Scientist: The target is a STAS/SEC14 domain-containing protein from Cytophagales: MPHTLINSFGKPYLITEWDEANQWLYNRWMGLLSTENVIQGAVEGLNLMQQTGATAILNDNREVTGSWNQANEYLAQEWMPRAVALGLRRFAHVLAPGIFAQMSAEQLHVHVGSQFEMQLFNDLDTARQWLQAARLATSA

The starting antibody Fv, numbered sequentially along each chain, is: VH: QVQLVQSGAEVKKPGASVKVSCKAFGYKFTAYFIHWVRQAPGQGLEWVGWIVPKNGNTRYAQKFQGRVTMTRDTSISTAYMELSRLRSDDTAVYYCARGSTELFSGFASWGQGTMVTVSS VL: DIQMTQSPSSVSASVGDRVTIACQASQYIYNFLNWYQQRPGKAPQLLIYKASNLESGVPSRFSGSGSGTDFTLTINSLQPEDFATYYCQQLLQRVPTFGGGTKLEIK

A model of the two together, with the target as the first chain:
């Protein structure tokens, strides 16, 4: 069941769902994201991780515009430790086309360090292949 | 019906250790965080740490880092908190509490509390 | 870490009164604020989660409001069983932290 988060203007900014066949959470973000949007979406992702036992996230930003870099402090300090605690191992990030959204993702990647595997991708199919290959390698 | 049942009161000397247990009933033990919270006599609530029963991962409040160890045994749905090098200001009621389905929505179920008294 | 400041530290009121308790966070926590009731000699009980949502089984005379840094718990038509200490709590940032508590005494 997809979960849809809606901003104060009544527009969806995140659709997130458990992909049971592939065993990952699929996050589709869209539009200009406020810091509050990113934090609430990250919280919903953690809730789904707890419910499903997911160890992998496919994070799709192809429809995102503008910067969300101000949310990176929360993501680094609060989201990452909780995601790791819940068992996150792999995070595939599909980049938005705009430079400011790309820079936000690059700053997130720096914060990850060695806590889990994060990779940036230019397209969805390559990101999916990476997650599928990593899953087979772990035999889990 | 969700229930958390804790071990009985303990009296300890300074420098000793205490291990409090928290047995869970009425839900899937591995699906929810277990938090530990203490309350000194006449004082407020103080968070000690959490454990994720599914995998054993923990996070502790900084003041307890190095003195507290949280563990669990999933075969008997039981969480444990061990506090070492006890001192008189560790005298408190220690509670276990279950997290909610929404991680930031508070602790809906609490154990009855375990009084730990540290005296010379 | 985030400090949670409750006011007042104690309040006396009569049955039927409306009582308001305030909680202020030292940093912005959006709506991620929870309220607990603790009766003497008992474990805390969750009353309100995420600022304004009543926990199952909590009487409708309890309500919560606020966002950001300033939050309020309101008890309409105070009852004798509402004699207790009330705590706010944030879980959003760093480690969970509780307010210092507000003791409600019934005249």
């Amino acid at each position: 069941m997809p979960h849809t988060l809606i901003n104060s203007f009544g527009k969806p900014y995140l659709i997130t769902e458990w992909d049971e066949a592939n065993q990952w959470l699929y996050n589709r973000w869209m539009g200009l994201l406020s810091t509050e949007n990113v934090i609430q979406g990250a919280v919903e992702g953690l809730n789904l991780m707890q419910q499903t036992g997911a160890t992998a996230i496919l994070n799709d930003n192809r429809e995102v515009t503008g910067s969300w870099n101000q949310a990176n402090e929360y993501l680094a300090q609060e989201w990452m430790p909780r995601a790791v605690a819940l068992g996150l191992r792999r995070f595939a990030h599909v980049l938005a086309p705009g430079i400011f959204a790309q820079m936000s993702a690059e700053q997130l990647h720096v914060h990850v360090g060695s806590q889990f595997e994060m990779q940036l991708f230019n397209d969805l199919d390559t990101a999916r292949q990476w997650l599928q290959a990593a899953r087979l390698a772990t035999s889990a | 019906q969700v229930q958390l049942v804790q071990s009985g009161a303990e009296v300890k000397k300074p420098g000793a250790s205490v291990k409090v247990s928290c047995k869970a009933f009425g839900y899937k033990f591995t699906a929810y965080f277990i938090h530990w919270v203490r309350q000194a006599p006449g004082q407020g609530l103080e968070w000690v740490g959490w454990i994720v029963p599914k995998n054993g991962n923990t996070r502790y409040a900084q003041k307890f880092q190095g003195r507290v160890t949280m563990t669990r045994d999933t075969s008997i749905s039981t969480a444990y908190m061990e506090l070492s090098r006890l001192r008189s200001d560790d005298t408190a009621v220690y509670y276990c509490a279950r997290g909610s389905t929404e991680l930031f929505s508070g602790f809906a179920s609490w154990g009855q509390g375990t009084m730990v008294t540290v005296s010379s | 870490d985030i400090q949670m400041t409750q006011s007042p530290s104690s309040v006396s009121a009569s049955v039927g009164d409306r009582v308001t308790i305030a909680c202020q966070a030292s940093q912005y926590i959006y709506n991620f604020l929870n309220w607990y009731q603790q009766r003497p000699g008992k474990a805390p009980q969750l009353l309100i989660y995420k600022a304004s949502n009543l926990e199952s089984g909590v009487p409708s005379r309890f309500s919560g409001s606020g966002s950001g840094t300033d939050f309020t718990l309101t008890i309409n038509s105070l009852q004798p069983e509402d004699f207790a200490t009330y705590y706010c709590q944030q879980l959003l940032q760093r480690v969970p932290t509780f307010g210092g508590g507000t003791k409600l005494e019934i005249k």

Colleague: Every structure and outcome here reflects a prediction of the interface, not a laboratory measurement.

Scientist: With H: and L: marking the antibody's heavy and light chains, and target residues unprefixed, what does tyrosine in place of H:Phe33 do?

Colleague: It ranks far worse than the start, which remains the parent sequence. This CDR-H1 phenylalanine rests against Leu86. The mutant has no reliable pose, so contacts cannot explain the drop, though a hydroxyl may suit that nonpolar spot poorly.

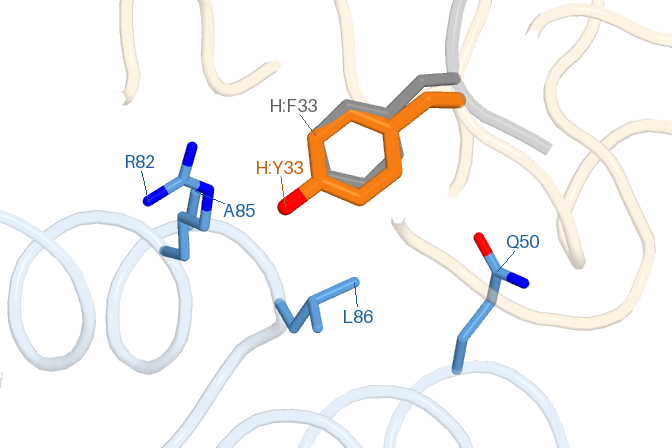
Tyrosine in place of H:Phe33, with the old side chain gray, the new one orange, and target residues Gln50, Arg82, Ala85 and Leu86 blue. In every panel, a dashed line is a polar contact in that particular model; the description keeps to bonds found in a majority of the models.

Scientist: And tyrosine in place of H:Thr101, in CDR-H3?

Colleague: The ranking hardly moves. Both residues touch Gln51 and hydrogen-bond to Gln50 through their backbone. Tyrosine adds hydrogen bonds to Gln51 without evident benefit, so threonine stays.

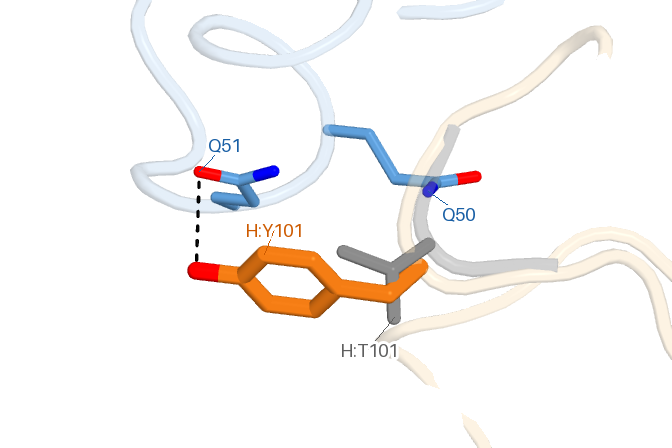
Tyrosine in place of H:Thr101, with target Gln50 and Gln51.

Scientist: What about threonine in place of L:Arg94, in CDR-L3?

Colleague: That is expected to help, and it enters the parent sequence. Arginine hydrogen-bonds to Gln77 and, through its backbone, to Glu78. Threonine gives up Gln77 but adds bonds to Glu78's side chain and backbone. Nearby, L:Asn31 gains a bond to Gln40, L:Phe32 reaches Ile39, and the L:Gln93 backbone bonds to Arg82. The shorter residue may let the loop settle against this helix.

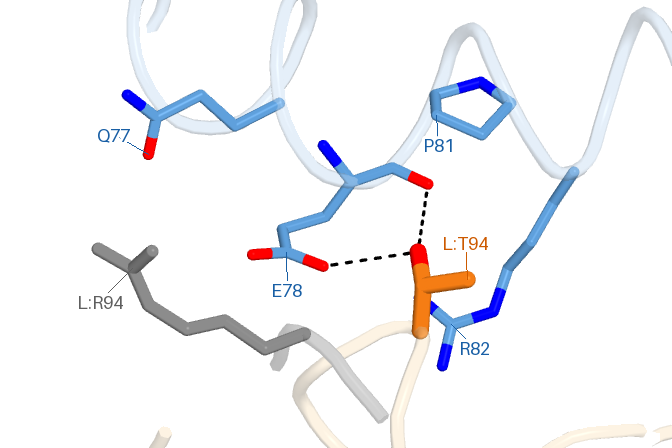
Threonine in place of L:Arg94, the old binder overlaid on the new pose, with target Gln77, Glu78, Pro81 and Arg82.

Scientist: Glycine in place of L:Tyr30, in CDR-L1?

Colleague: The modelled interaction gets much weaker. The ring lies against Glu36 and Ile39, whereas glycine holds no lasting contact, and L:Phe32 loses Ile39 too. L:Tyr28 picks up Glu36, but apparently cannot make up for the lost packing.

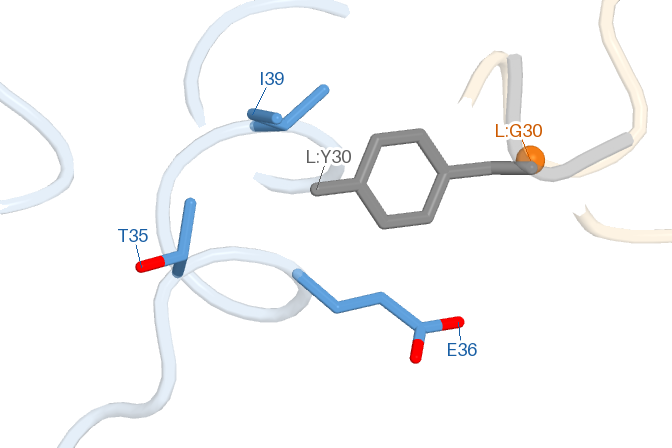
Glycine in place of L:Tyr30, with target Thr35, Glu36 and Ile39.

Scientist: How about asparagine in place of H:Lys54, together with tyrosine in place of L:Gln93?

Colleague: The pair ranks about level, and neither is kept. In CDR-H2, the lysine only grazes Gly53, so little is lost there. The tyrosine keeps glutamine's contact with Glu78 and adds Tyr74, but drops the backbone bond to Arg82. Gains and losses may cancel.

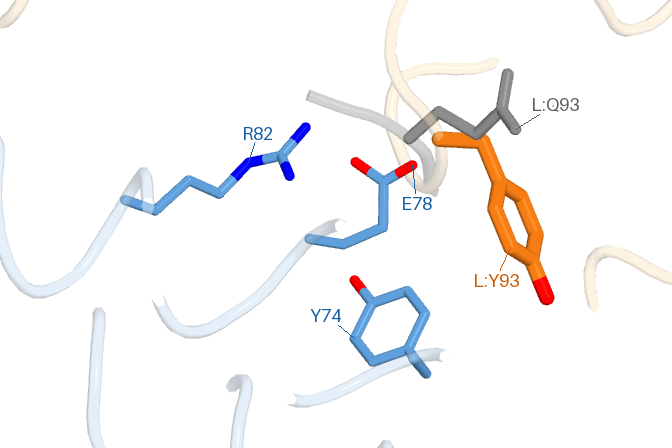
Tyrosine in place of L:Gln93, with target Tyr74, Glu78 and Arg82.

Scientist: And threonine in place of L:Gln93?

Colleague: It makes no appreciable difference, so glutamine stays. Both sit against Glu78 and bond to Arg82 through the backbone, which threonine can supply equally well.

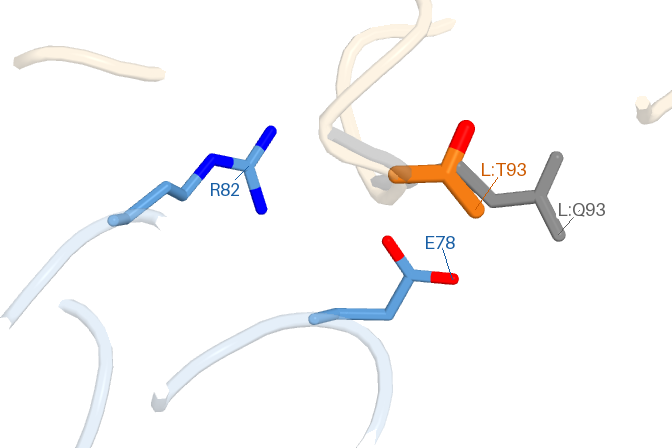
Threonine in place of L:Gln93, with target Glu78 and Arg82.

Scientist: What does glutamine in place of H:Asn57 do?

Colleague: This mutant ranks much like the parent sequence and is set aside. The CDR-H2 asparagine hydrogen-bonds to the backbone of Val84 and Ala85, while the longer glutamine only brushes them. The contacts don't explain why that costs so little.

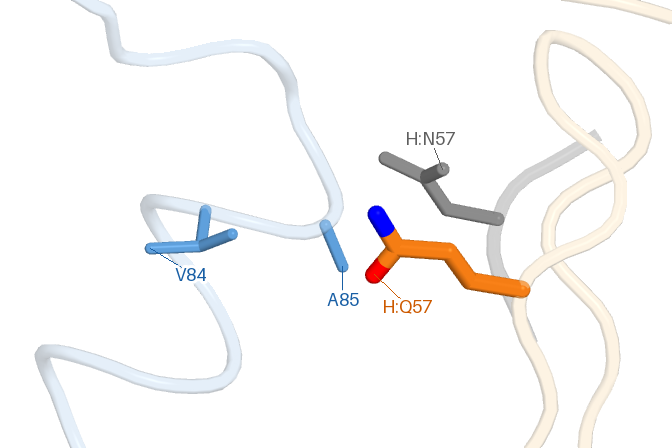
Glutamine in place of H:Asn57, with target Val84 and Ala85.

Scientist: Phenylalanine in place of L:Leu92?

Colleague: The modelled interaction gets stronger, and the substitution is carried forward. Leucine leans on Tyr74, with backbone bonds to Tyr74 and Arg82. Phenylalanine retains these and also reaches Ile39, so the larger ring probably fills the hydrophobic space between Ile39 and Tyr74 better.

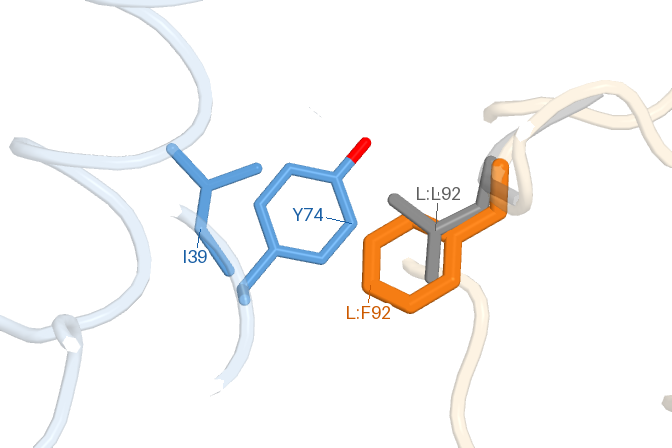
Phenylalanine in place of L:Leu92, with target Ile39 and Tyr74.

Scientist: In CDR-H1, what about glutamine in place of H:Tyr32?

Colleague: It ranks better and joins the parent sequence. Either residue only skims Gln50, and backbone bonds from H:Ser100 to Gln50 and from L:Phe92 to Arg82 disappear. The contacts leave this gain unexplained.

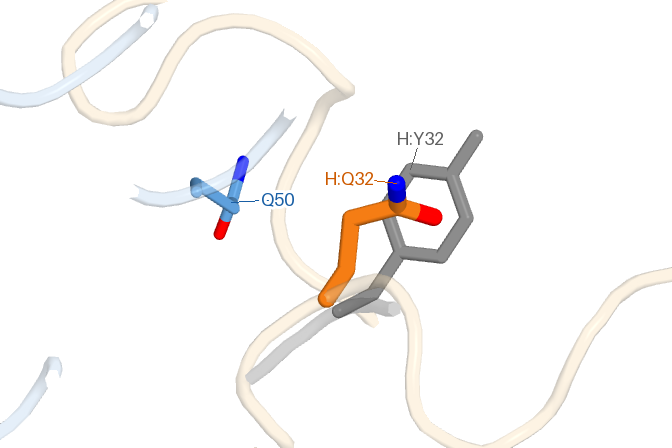
Glutamine in place of H:Tyr32, with target Gln50.

Scientist: Valine in place of H:Asn55, plus lysine in place of L:Tyr30?

Colleague: Together they are expected to hurt badly. Valine's side chain cannot reproduce asparagine's hydrogen bond to the Ala85 backbone. Lysine forms a salt bridge with Glu36 but gives up the ring's packing against Glu36 and Ile39. H:Trp50 also loses Arg82. Either substitution could be responsible, or both.

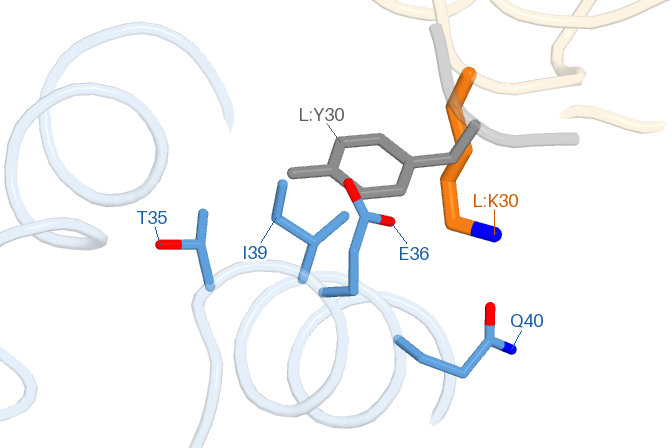
Lysine in place of L:Tyr30, with target Thr35, Glu36, Ile39 and Gln40.

Scientist: How does threonine in place of L:Gln93 fare in the current parent sequence?

Colleague: Again the ranking is essentially unchanged, and glutamine remains. The Glu78 contact and backbone bond to Arg82 persist. Neighbouring L:Thr94 gains packing against Glu78, Pro81 and Arg82, to no visible advantage.

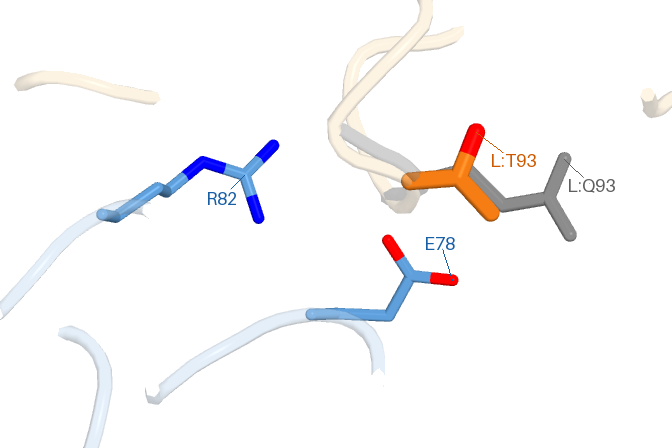
Threonine in place of L:Gln93, with target Glu78 and Arg82.

Scientist: What about aspartate in place of L:Tyr30, with valine in place of L:Phe92?

Colleague: That mutant ranks far worse. Aspartate hydrogen-bonds to Gln40 and valine's backbone to Arg82, but the two rings' packing against Glu36, Ile39 and Tyr74 is gone. Uncovering that patch is a likely cause, though the blame cannot be divided between the substitutions.

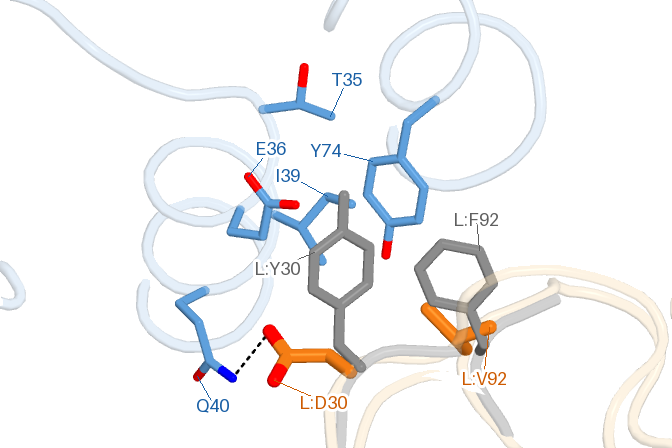
Valine in place of L:Phe92 and aspartate in place of L:Tyr30, with target Thr35, Glu36, Ile39, Gln40 and Tyr74.

Scientist: Glutamine in place of H:Leu103, in CDR-H3?

Colleague: The modelled interaction gets weaker. Leucine nestles against Leu46 and Gln50, its backbone bonded to Asn47. Glutamine merely grazes Asn47, and the neighbouring contacts rearrange. This stretch of helix seems to prefer a nonpolar partner.

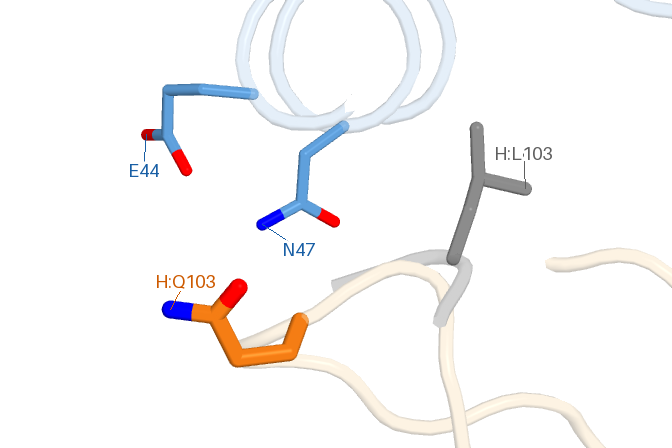
Glutamine in place of H:Leu103, the old binder overlaid on the new pose, with target Glu44 and Asn47.

Scientist: And isoleucine in place of L:Tyr30?

Colleague: It comes out about even, so tyrosine is retained. Isoleucine covers Glu36 and Ile39 too, although L:Phe32 loses Ile39 and Gln40. Set beside glycine, this suggests that hydrophobic bulk matters here more than the ring itself.

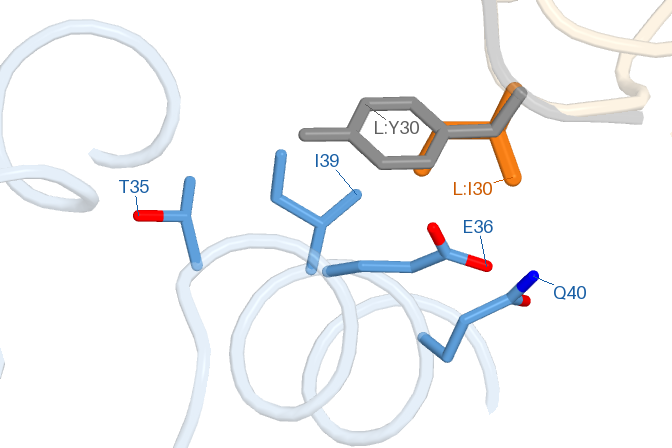
Isoleucine in place of L:Tyr30, with target Thr35, Glu36, Ile39 and Gln40.

Scientist: What happens with arginine in place of H:Ser100?

Colleague: It is expected to hurt. Serine lightly touches Gln50, while arginine finds no stable partner. H:Trp50 loses Arg82, H:Glu102 loses Asn47 and H:Phe104 loses Val43, so the long, charged side chain may disturb CDR-H3 and its surroundings.

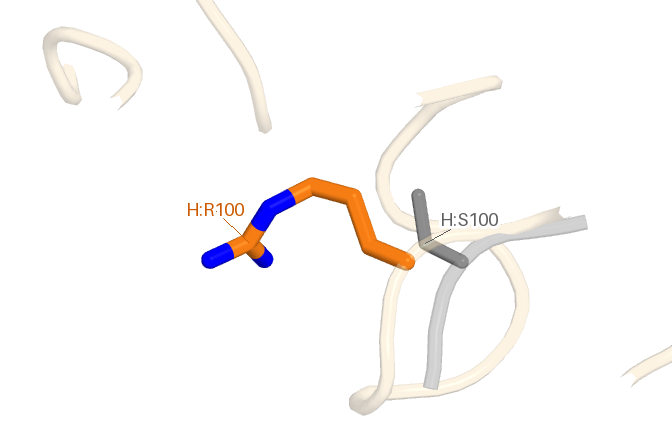
Arginine in place of H:Ser100, with no target residue near enough to draw.

Scientist: Aspartate in place of both H:Thr101 and H:Ser105?

Colleague: The double mutant ranks better and becomes the parent sequence. H:Asp101 keeps the backbone bond to Gln50, and H:Asp105, like the serine, makes no persistent target contact. Between them, H:Glu102 gains a hydrogen bond to Asn47, though it also nears the like-charged Glu44. The benefit may come through loop shape, and neither aspartate can be credited alone.

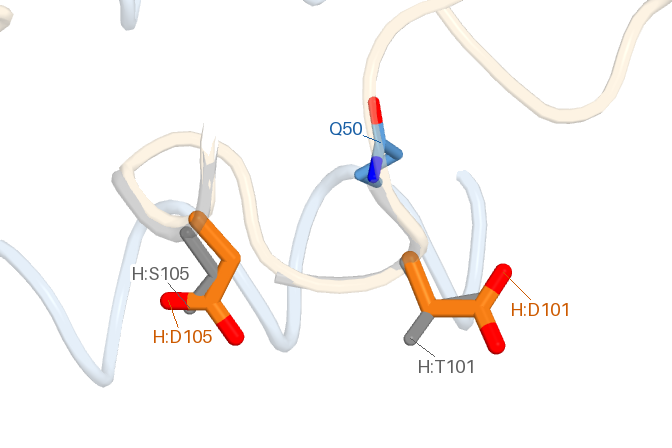
Aspartate in place of H:Thr101 and H:Ser105, with target Gln50.

Scientist: And tyrosine in place of H:Phe33, in this background?

Colleague: It ranks worse, so phenylalanine stays. Phenylalanine now contacts both Ala85 and Leu86, whereas tyrosine keeps only Leu86, and H:Arg59 loses Pro81. Again the hydroxyl seems ill suited to this nonpolar patch.

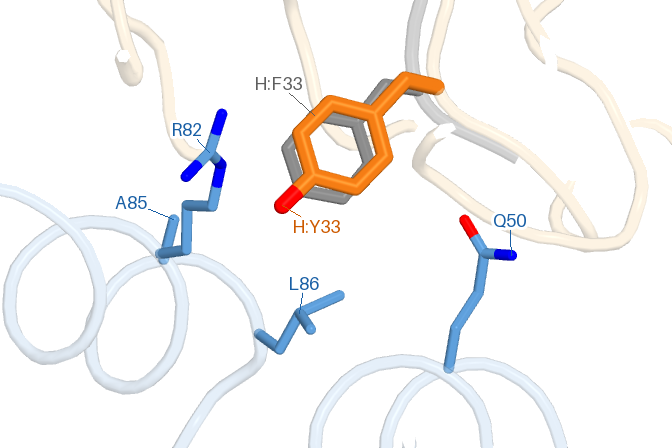
Tyrosine in place of H:Phe33, with target Gln50, Arg82, Ala85 and Leu86.

Scientist: Which design ranks best overall?

Colleague: The one carrying H:Gln32, H:Asp101, H:Asp105, L:Phe92 and L:Thr94. It ranks far better than the start, with a confidently predicted interface: VH: QVQLVQSGAEVKKPGASVKVSCKAFGYKFTAQFIHWVRQAPGQGLEWVGWIVPKNGNTRYAQKFQGRVTMTRDTSISTAYMELSRLRSDDTAVYYCARGSDELFDGFASWGQGTMVTVSS VL: DIQMTQSPSSVSASVGDRVTIACQASQYIYNFLNWYQQRPGKAPQLLIYKASNLESGVPSRFSGSGSGTDFTLTINSLQPEDFATYYCQQLFQTVPTFGGGTKLEIK

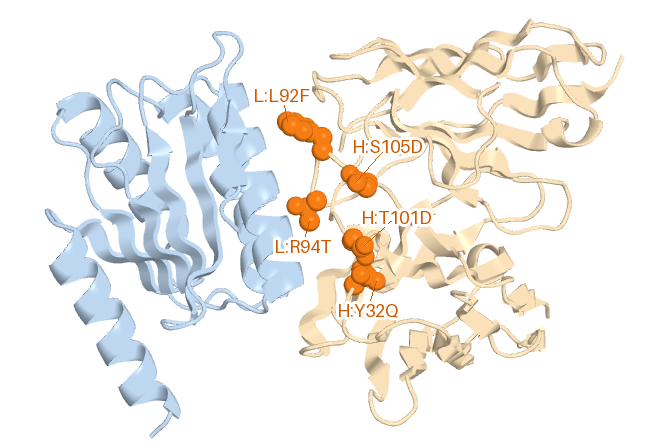
The whole final complex, with the target pale blue, the binder pale orange, and side chains that differ from the start as orange spheres.

Scientist: So what does this target want from a binder?

Colleague: The predictions favor hydrophobic cover for its helices. That means H:Phe33 over Ala85 and Leu86, H:Leu103 against Leu46, L:Phe92 spanning Ile39 and Tyr74, and tyrosine or isoleucine at L:30. H:Trp50 and H:Phe104 also lie against Arg82, though neither is varied.

Among polar residues, they favor a small hydrogen-bonding threonine at L:94 facing Glu78 and, for less clear reasons, H:Gln32 and the paired CDR-H3 aspartates. H:Asn55 bonds to the Ala85 backbone and may be worth preserving, while H:57 and L:93 tolerate the substitutions tried.

They disfavor tyrosine at H:33, glutamine at H:103, arginine at H:100, and light-chain substitutions that trade the bulky cover over Ile39 for small or charged side chains.